A phenylalanine on a strand of the target, a bacterial plasmid addiction system poison protein, lies beside hydrophobic helix residues in a site fringed with charges. The binder is a nanobody, numbered sequentially along its chain. Every structure and binding outcome here is computed, and none has been measured.

Target: MKYQCIFTKNAEKEFSKIDSYQQKKIDTWIIHNLKNCIVPRQYGKSLSGQLQRYWSYRVGNYRIICEIDDENKRIYIMTIGHRSDIYDKMIREEDILYETEKIEDEY

Starting nanobody: QVQLAESGGGLVQPGGSLRLSCSASGGTFRFFTMGWYRQAPGKQRELVASIASGSSPDTNYADSVKGRFTISRDNVEKRVYLEMNNLKPEDTAVYYCNANEDGVDYWGQGTQVTVSS

That phenylalanine is the target's Phe7, and the binder's Arg30 and Phe31, in the CDR1 loop, both rest against it. The baseline is the best design so far, initially this one.

## Variant 1

Q: Are Ser55Asn, Glu101Asp and Val104Glu worth making in the binder?

A: Probably not; binding is predicted to fall. In CDR2, Asn55 keeps serine's contacts with the target's Gln23 but loses both hydrogen bonds to its Asp27, a plausible cause. In CDR3, Asp101 preserves the salt bridge to the target's Lys35, and position 104 makes no lasting contact either way.

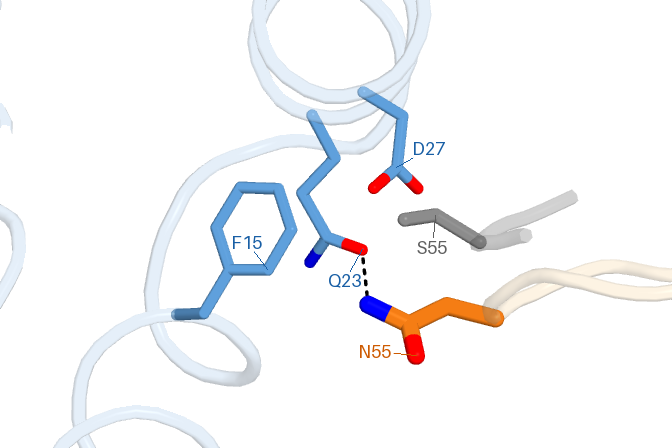
Ser55Asn near the target's Phe15, Gln23 and Asp27, with the old side chain gray, the new one orange and target residues blue. The close-ups each come from a single predicted structure, whose polar contacts are dashed; a bond that most other predictions lack is treated as absent in the text.

## Variant 2

Q: Does Phe31Glu with Ser56Gly at least match the baseline?

A: No, it is predicted to fall far short, with no reliable pose. Phe31 normally nestles among the target's Cys5, Phe7, Ile30, Ile31 and Lys35, while CDR2's Ser56 only grazes the target. Placing a charge in that largely hydrophobic patch is the likelier problem.

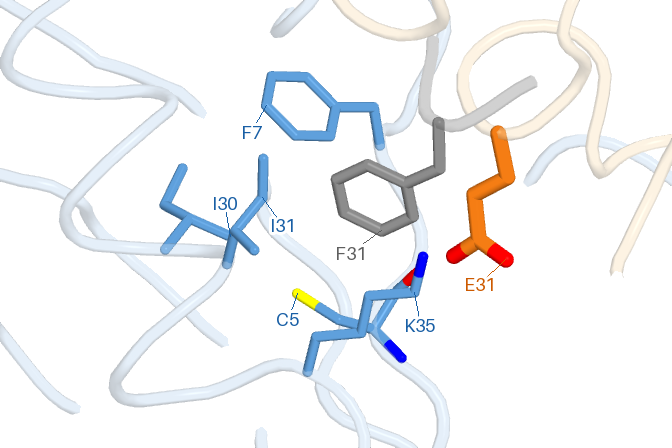
Phe31Glu with the target's Cys5, Phe7, Ile30, Ile31 and Lys35.

## Variant 3

Q: Would Thr33Lys, Ser53Pro and Glu101Asp be a gain or a loss?

A: A predicted gain, and this becomes the baseline. Positions 33 in CDR1 and 53 in CDR2 make no steady target contact before or after, and Asp101 still pairs with the target's Lys35. The binder's Thr28 newly packs against the target's Phe7. Proline may stiffen CDR2, but the contacts single out no substitution.

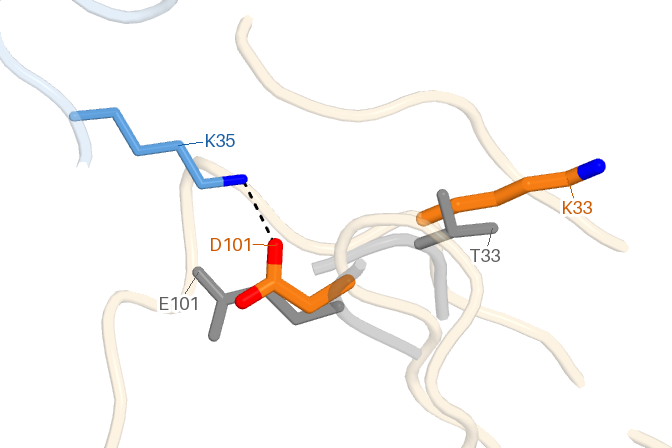
Glu101Asp and Thr33Lys, with the target's Lys35.

## Variant 4

Q: Is it worth adding Ala52Thr and Ser55Asn?

A: Probably not; weaker binding is expected. CDR2's position 52 stays out of contact. Asn55 lies against the target's Gln23 but drops the backbone hydrogen bond to its Asp27, and the binder's Thr28 leaves the target's Phe7. Both asparagine variants lose that bond, suggesting serine fits better.

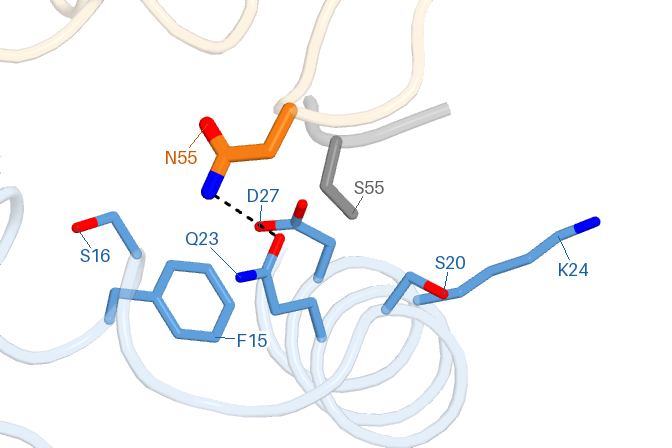
Ser55Asn among target residues including Phe15, Gln23 and Asp27.

## Variant 5

Q: Does a binder with Gly27Asp, Phe31Tyr and Ser55Pro hold its own against the baseline?

A: No, its predicted binding is weaker. The binder's new Asp27, in CDR1, reaches the target's Gln4 and Ile6. Tyr31 hydrogen-bonds to the target's Asp27 but gives up its Cys5 and Lys35. Pro55 touches more of the target yet, lacking a backbone NH, loses serine's bond to the target's Asp27. The binder's Thr28 contacts and Asp102 salt bridge also vanish, so the losses apparently outweigh the additions.

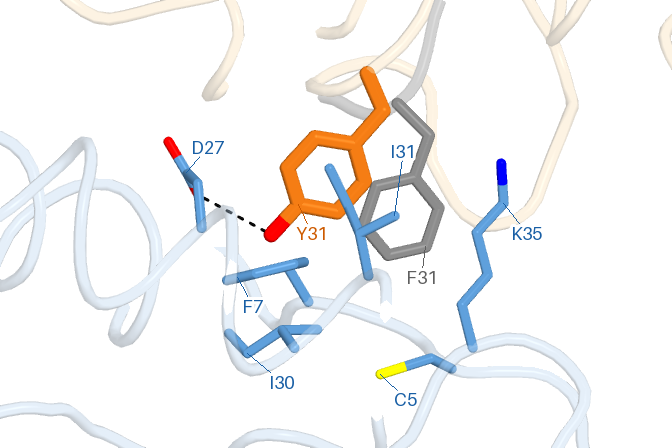
Phe31Tyr among target residues including Cys5, Phe7, Asp27 and Lys35.

## Variant 6

Q: Would Ser56Gly and Asp105Glu help or hurt binding?

A: They are predicted to help, and both are carried forward. Neither position holds a steady target contact before or after, but the binder's Asp58 gains a salt bridge to the target's Lys24. Glycine's flexibility may let CDR2 settle closer, though a contribution from CDR3's Glu105 cannot be excluded.

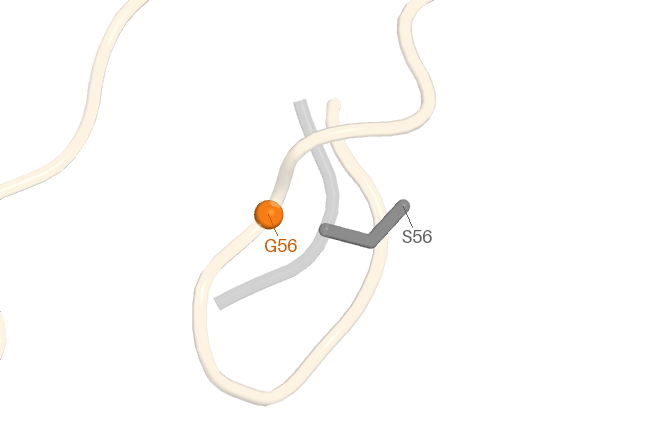
Ser56Gly, with no target residue near enough to draw.

## Variant 7

Q: Are Arg30Ser and Phe31Trp worth making?

A: Probably not; predicted binding drops sharply, and no dependable pose emerges. Arg30 had packed against the target's Phe7 and Phe15, formed salt bridges with its Glu12 and Asp27, and hydrogen-bonded to its Gln23. Serine is presumably too short for this, while tryptophan may crowd the patch Phe31 occupied.

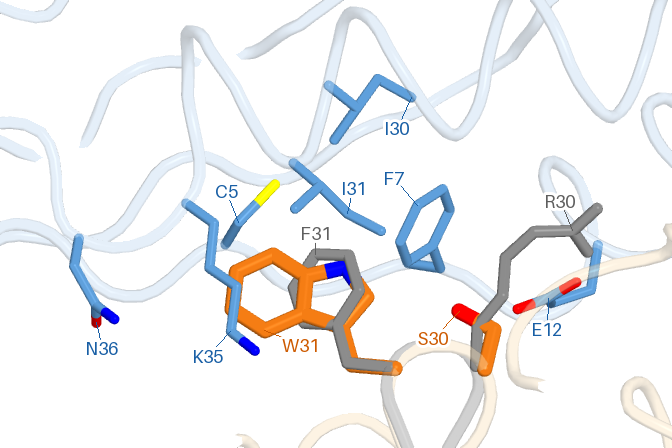
Phe31Trp and Arg30Ser laid onto the earlier design's pose, near target residues including Phe7, Glu12, Ile30 and Ile31.

## Variant 8

Q: Do Ala52Ser, Pro53Gly and Gly56Leu keep the binder at least level with the baseline?

A: No, it falls short in the prediction. Positions 52 and 53 remain out of contact, and Leu56 finds the target's Ser20. However, the binder's Asp58 loses its salt bridge, and Phe31 trades the target's Cys5 and Lys35 for its Asp27. A reshaped CDR2 may be unsettling the wider fit.

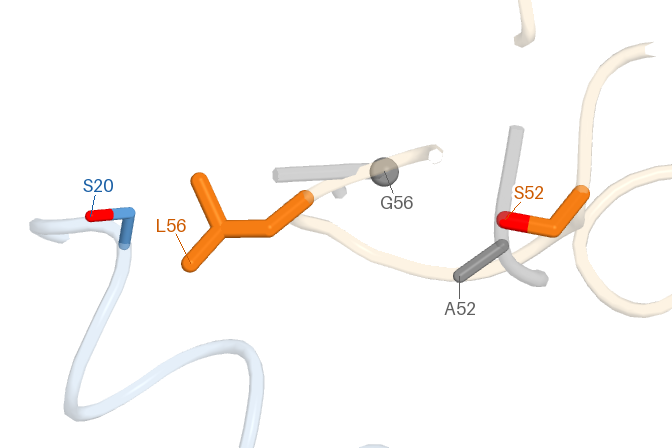
Gly56Leu and Ala52Ser, with the target's Ser20.

## Variant 9

Q: Would Phe31Trp with Asp101Glu be a gain or a loss?

A: A large predicted loss. Trp31 keeps phenylalanine's partners and adds a hydrogen bond to the target's Cys5 backbone, while Glu101 retains its salt bridge. The binder's Ser55 gains hydrogen bonds too, but its Thr28, Arg30 and Asp58 each lose a contact. The bulkier ring may displace its neighbors, though the contacts hardly explain so large a drop.

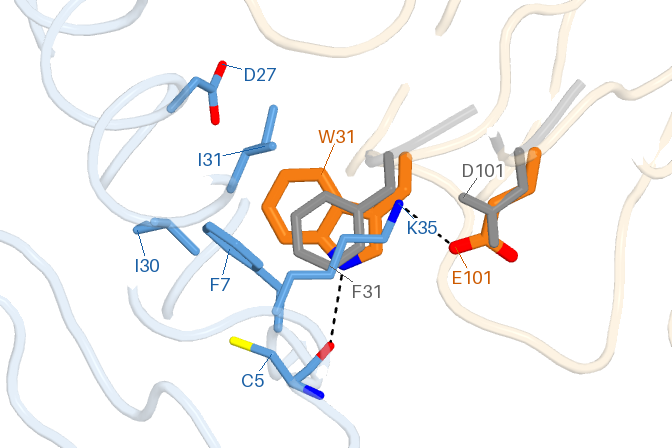
Phe31Trp and Asp101Glu, with target residues including Cys5, Phe7 and Lys35.

## Variant 10

Q: Is there anything to gain from Arg30Leu and Asp58Asn?

A: Probably not; binding is expected to be much weaker. Leu30 touches the target's Phe7 and Asp27 but cannot form arginine's salt bridges, and neutral Asn58 lets go of the target's Lys24. The pose shifts, breaking the binder's Thr28 contacts. New contacts from its Ser55 and Lys78 apparently cannot compensate.

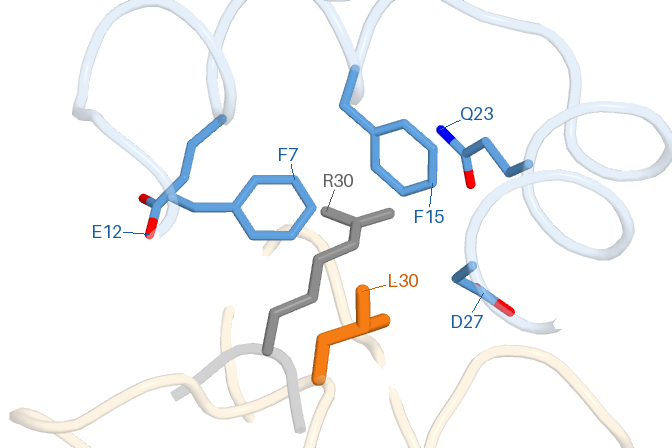
Arg30Leu with the target's Phe7, Glu12, Phe15, Gln23 and Asp27.

## Variant 11

Q: Does Arg30Tyr with Ala52Thr measure up to the baseline?

A: Yes, it is predicted to surpass it and becomes the new baseline. Tyr30 gives up the salt bridges but packs against the target's Phe7, Phe15 and Ile30 and hydrogen-bonds to its Asp27. A ring with a polar tip seems suited to this mixed surface. Thr52 makes no steady contact, yet CDR2 gains some: Ser55 with the target's Phe15 and Gln23, and the Gly56 backbone with its Lys24. The binder's Thr28 slips off the target's Phe7.

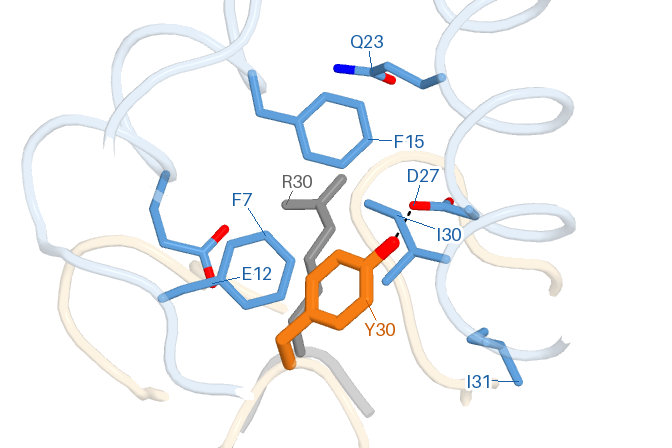
Arg30Tyr among target residues including Phe7, Phe15, Asp27 and Ile30.

## Variant 12

Q: Would Tyr30Arg, Lys33Thr and Pro57Gly strengthen or weaken binding?

A: They are predicted to weaken it. Arg30 restores its salt bridges but misses the target's Ile30, and position 33 stays out of contact. In CDR2, Gly57 loses proline's backbone hydrogen bond to the target's Lys24. The pose moves and Ser55 sheds contacts, perhaps because the loop is looser.

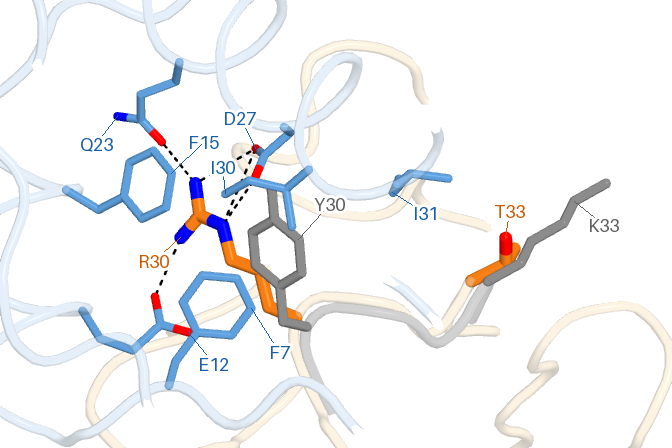
Tyr30Arg and Lys33Thr, with target residues including Glu12, Asp27 and Ile30.

## Variant 13

Q: Are Tyr30Phe and Gly56Thr worth trying?

A: Probably not; a steep fall is predicted, without a credible pose. Phenylalanine lacks the hydroxyl that bonds to the target's Asp27. Branched threonine may also disfavor the shape that lets the Gly56 backbone reach the target's Lys24 and Asp27. Either could be responsible.

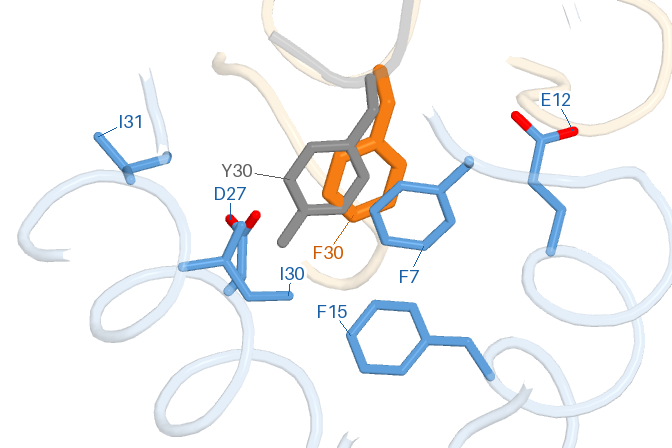
Tyr30Phe near target residues including Phe7, Phe15 and Asp27.

## Variant 14

Q: Is Tyr30Phe with Ser55Met at least as good as the baseline?

A: No, it is predicted to be far weaker. Phe30 still lies against the target's Phe7 and Phe15 but loses Ile30 and the hydrogen bond to Asp27. Met55 adds packing on the target's Ser16 but forfeits the hydrogen bond to its Gln23. Framework residues Asn75 and Val76 also lose contacts. Hydrophobic packing seems a poor replacement for the two hydroxyls.

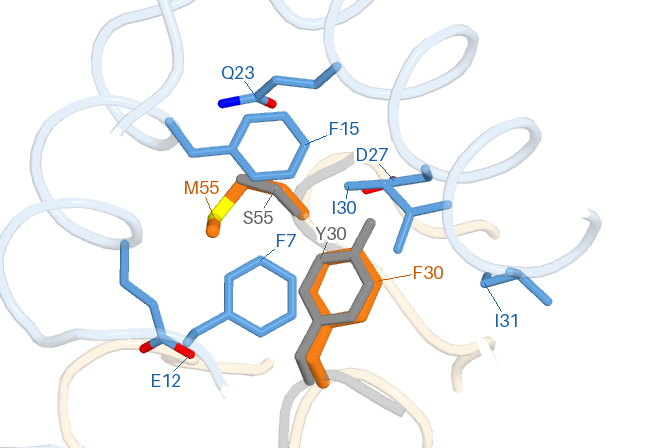
Tyr30Phe and Ser55Met near target residues including Phe15, Gln23 and Asp27.

## Variant 15

Q: Would Tyr30Thr and Gly56Asn be a gain or a loss?

A: A heavy predicted loss, with no trustworthy pose to inspect. Threonine has a hydroxyl but probably lacks the reach to bond with the target's Asp27 while covering its Phe7 and Phe15. Asn56 may additionally disturb glycine's backbone contacts.

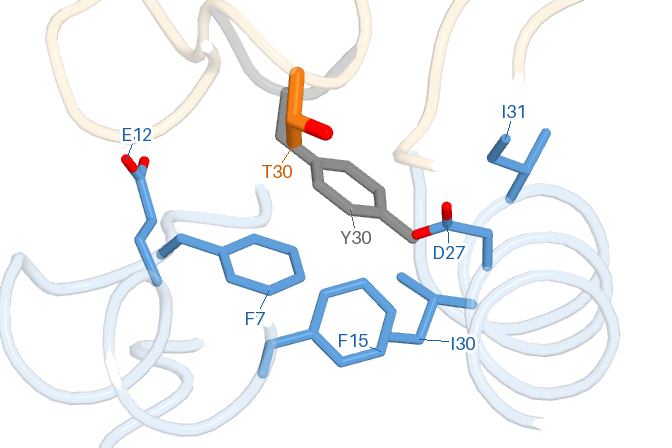
Tyr30Thr near target residues including Phe7, Phe15 and Asp27.

## Variant 16

Q: Is it worth combining Tyr30Arg with Gly56Ser?

A: Probably not; computed binding falls a long way. Arg30 bridges to the target's Glu12 and Asp27 but leaves its Ile30. Ser56 bonds to the target's Ser20 backbone in place of its Lys24 and Asp27, and the binder's Pro57 also releases that lysine. Since arginine served earlier baselines, the altered CDR2 probably shares responsibility.

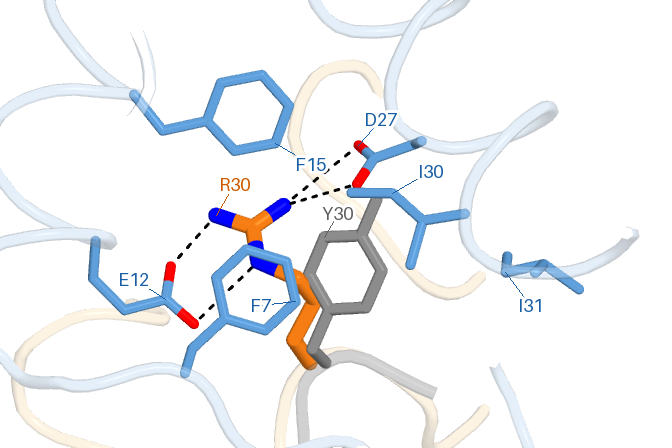
Tyr30Arg near target residues including Glu12, Asp27 and Ile30.

## Variant 17

Q: Does Tyr30Asn with Ser55Thr reach the baseline's standard?

A: No, the prediction puts it far below, and its pose is uncertain. Asparagine is polar but short, with no ring to lay against the target's phenylalanines. Threonine keeps a hydroxyl, though its extra methyl may crowd serine's place by the target's Gln23. Their effects cannot be separated.

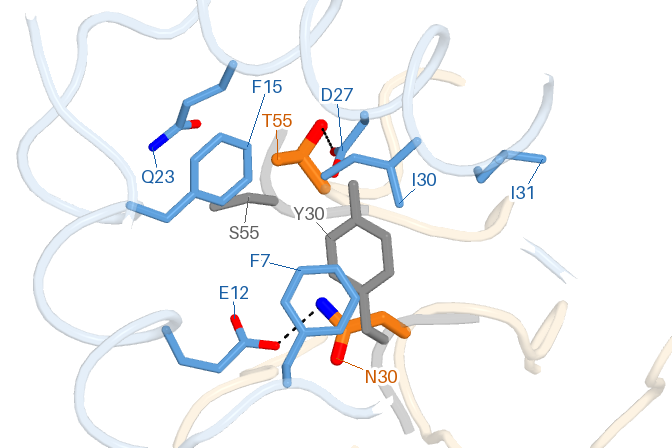
Tyr30Asn and Ser55Thr near target residues including Phe7, Phe15, Gln23 and Asp27.

## What this target wants

The best design is variant 11, carrying Arg30Tyr, Thr33Lys, Ala52Thr, Ser53Pro, Ser56Gly, Glu101Asp and Asp105Glu. It has a confidently modelled interface and is predicted to bind far better than the start.

Final nanobody: QVQLAESGGGLVQPGGSLRLSCSASGGTFYFFKMGWYRQAPGKQRELVASITPGSGPDTNYADSVKGRFTISRDNVEKRVYLEMNNLKPEDTAVYYCNANDDGVEYWGQGTQVTVSS

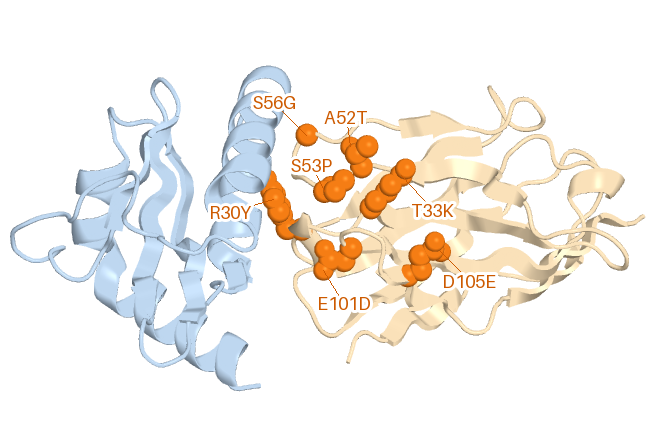
The final complex, with the target pale blue, the binder pale orange and side chains that differ from the start as orange spheres.

Substitutions always came in groups, so individual preferences are inferred. The predictions favor two binder aromatics over the target's Phe7. Position 31 suits phenylalanine, rather than a charged or larger residue. Position 30 suits a long side chain that both packs and bonds to the target's Asp27: tyrosine appears best, with arginine workable.

In CDR2, the predictions favor small Ser55 against the target's Gln23, Gly56 and Pro57 offering their backbones to its Lys24, and acidic Asp58 pairing with that lysine. Around the edge, the binder's Thr28 bonds to the target's Cys5 backbone, Asn75 and Val76 rest on the helix bearing its Glu12, Glu77 meets its Lys9, and Asp101 and Asp102 meet its Lys35.

The predictions argue against short or purely hydrophobic residues at binder position 30, added bulk at 55 or 56, and new contacts that come at the expense of established ones.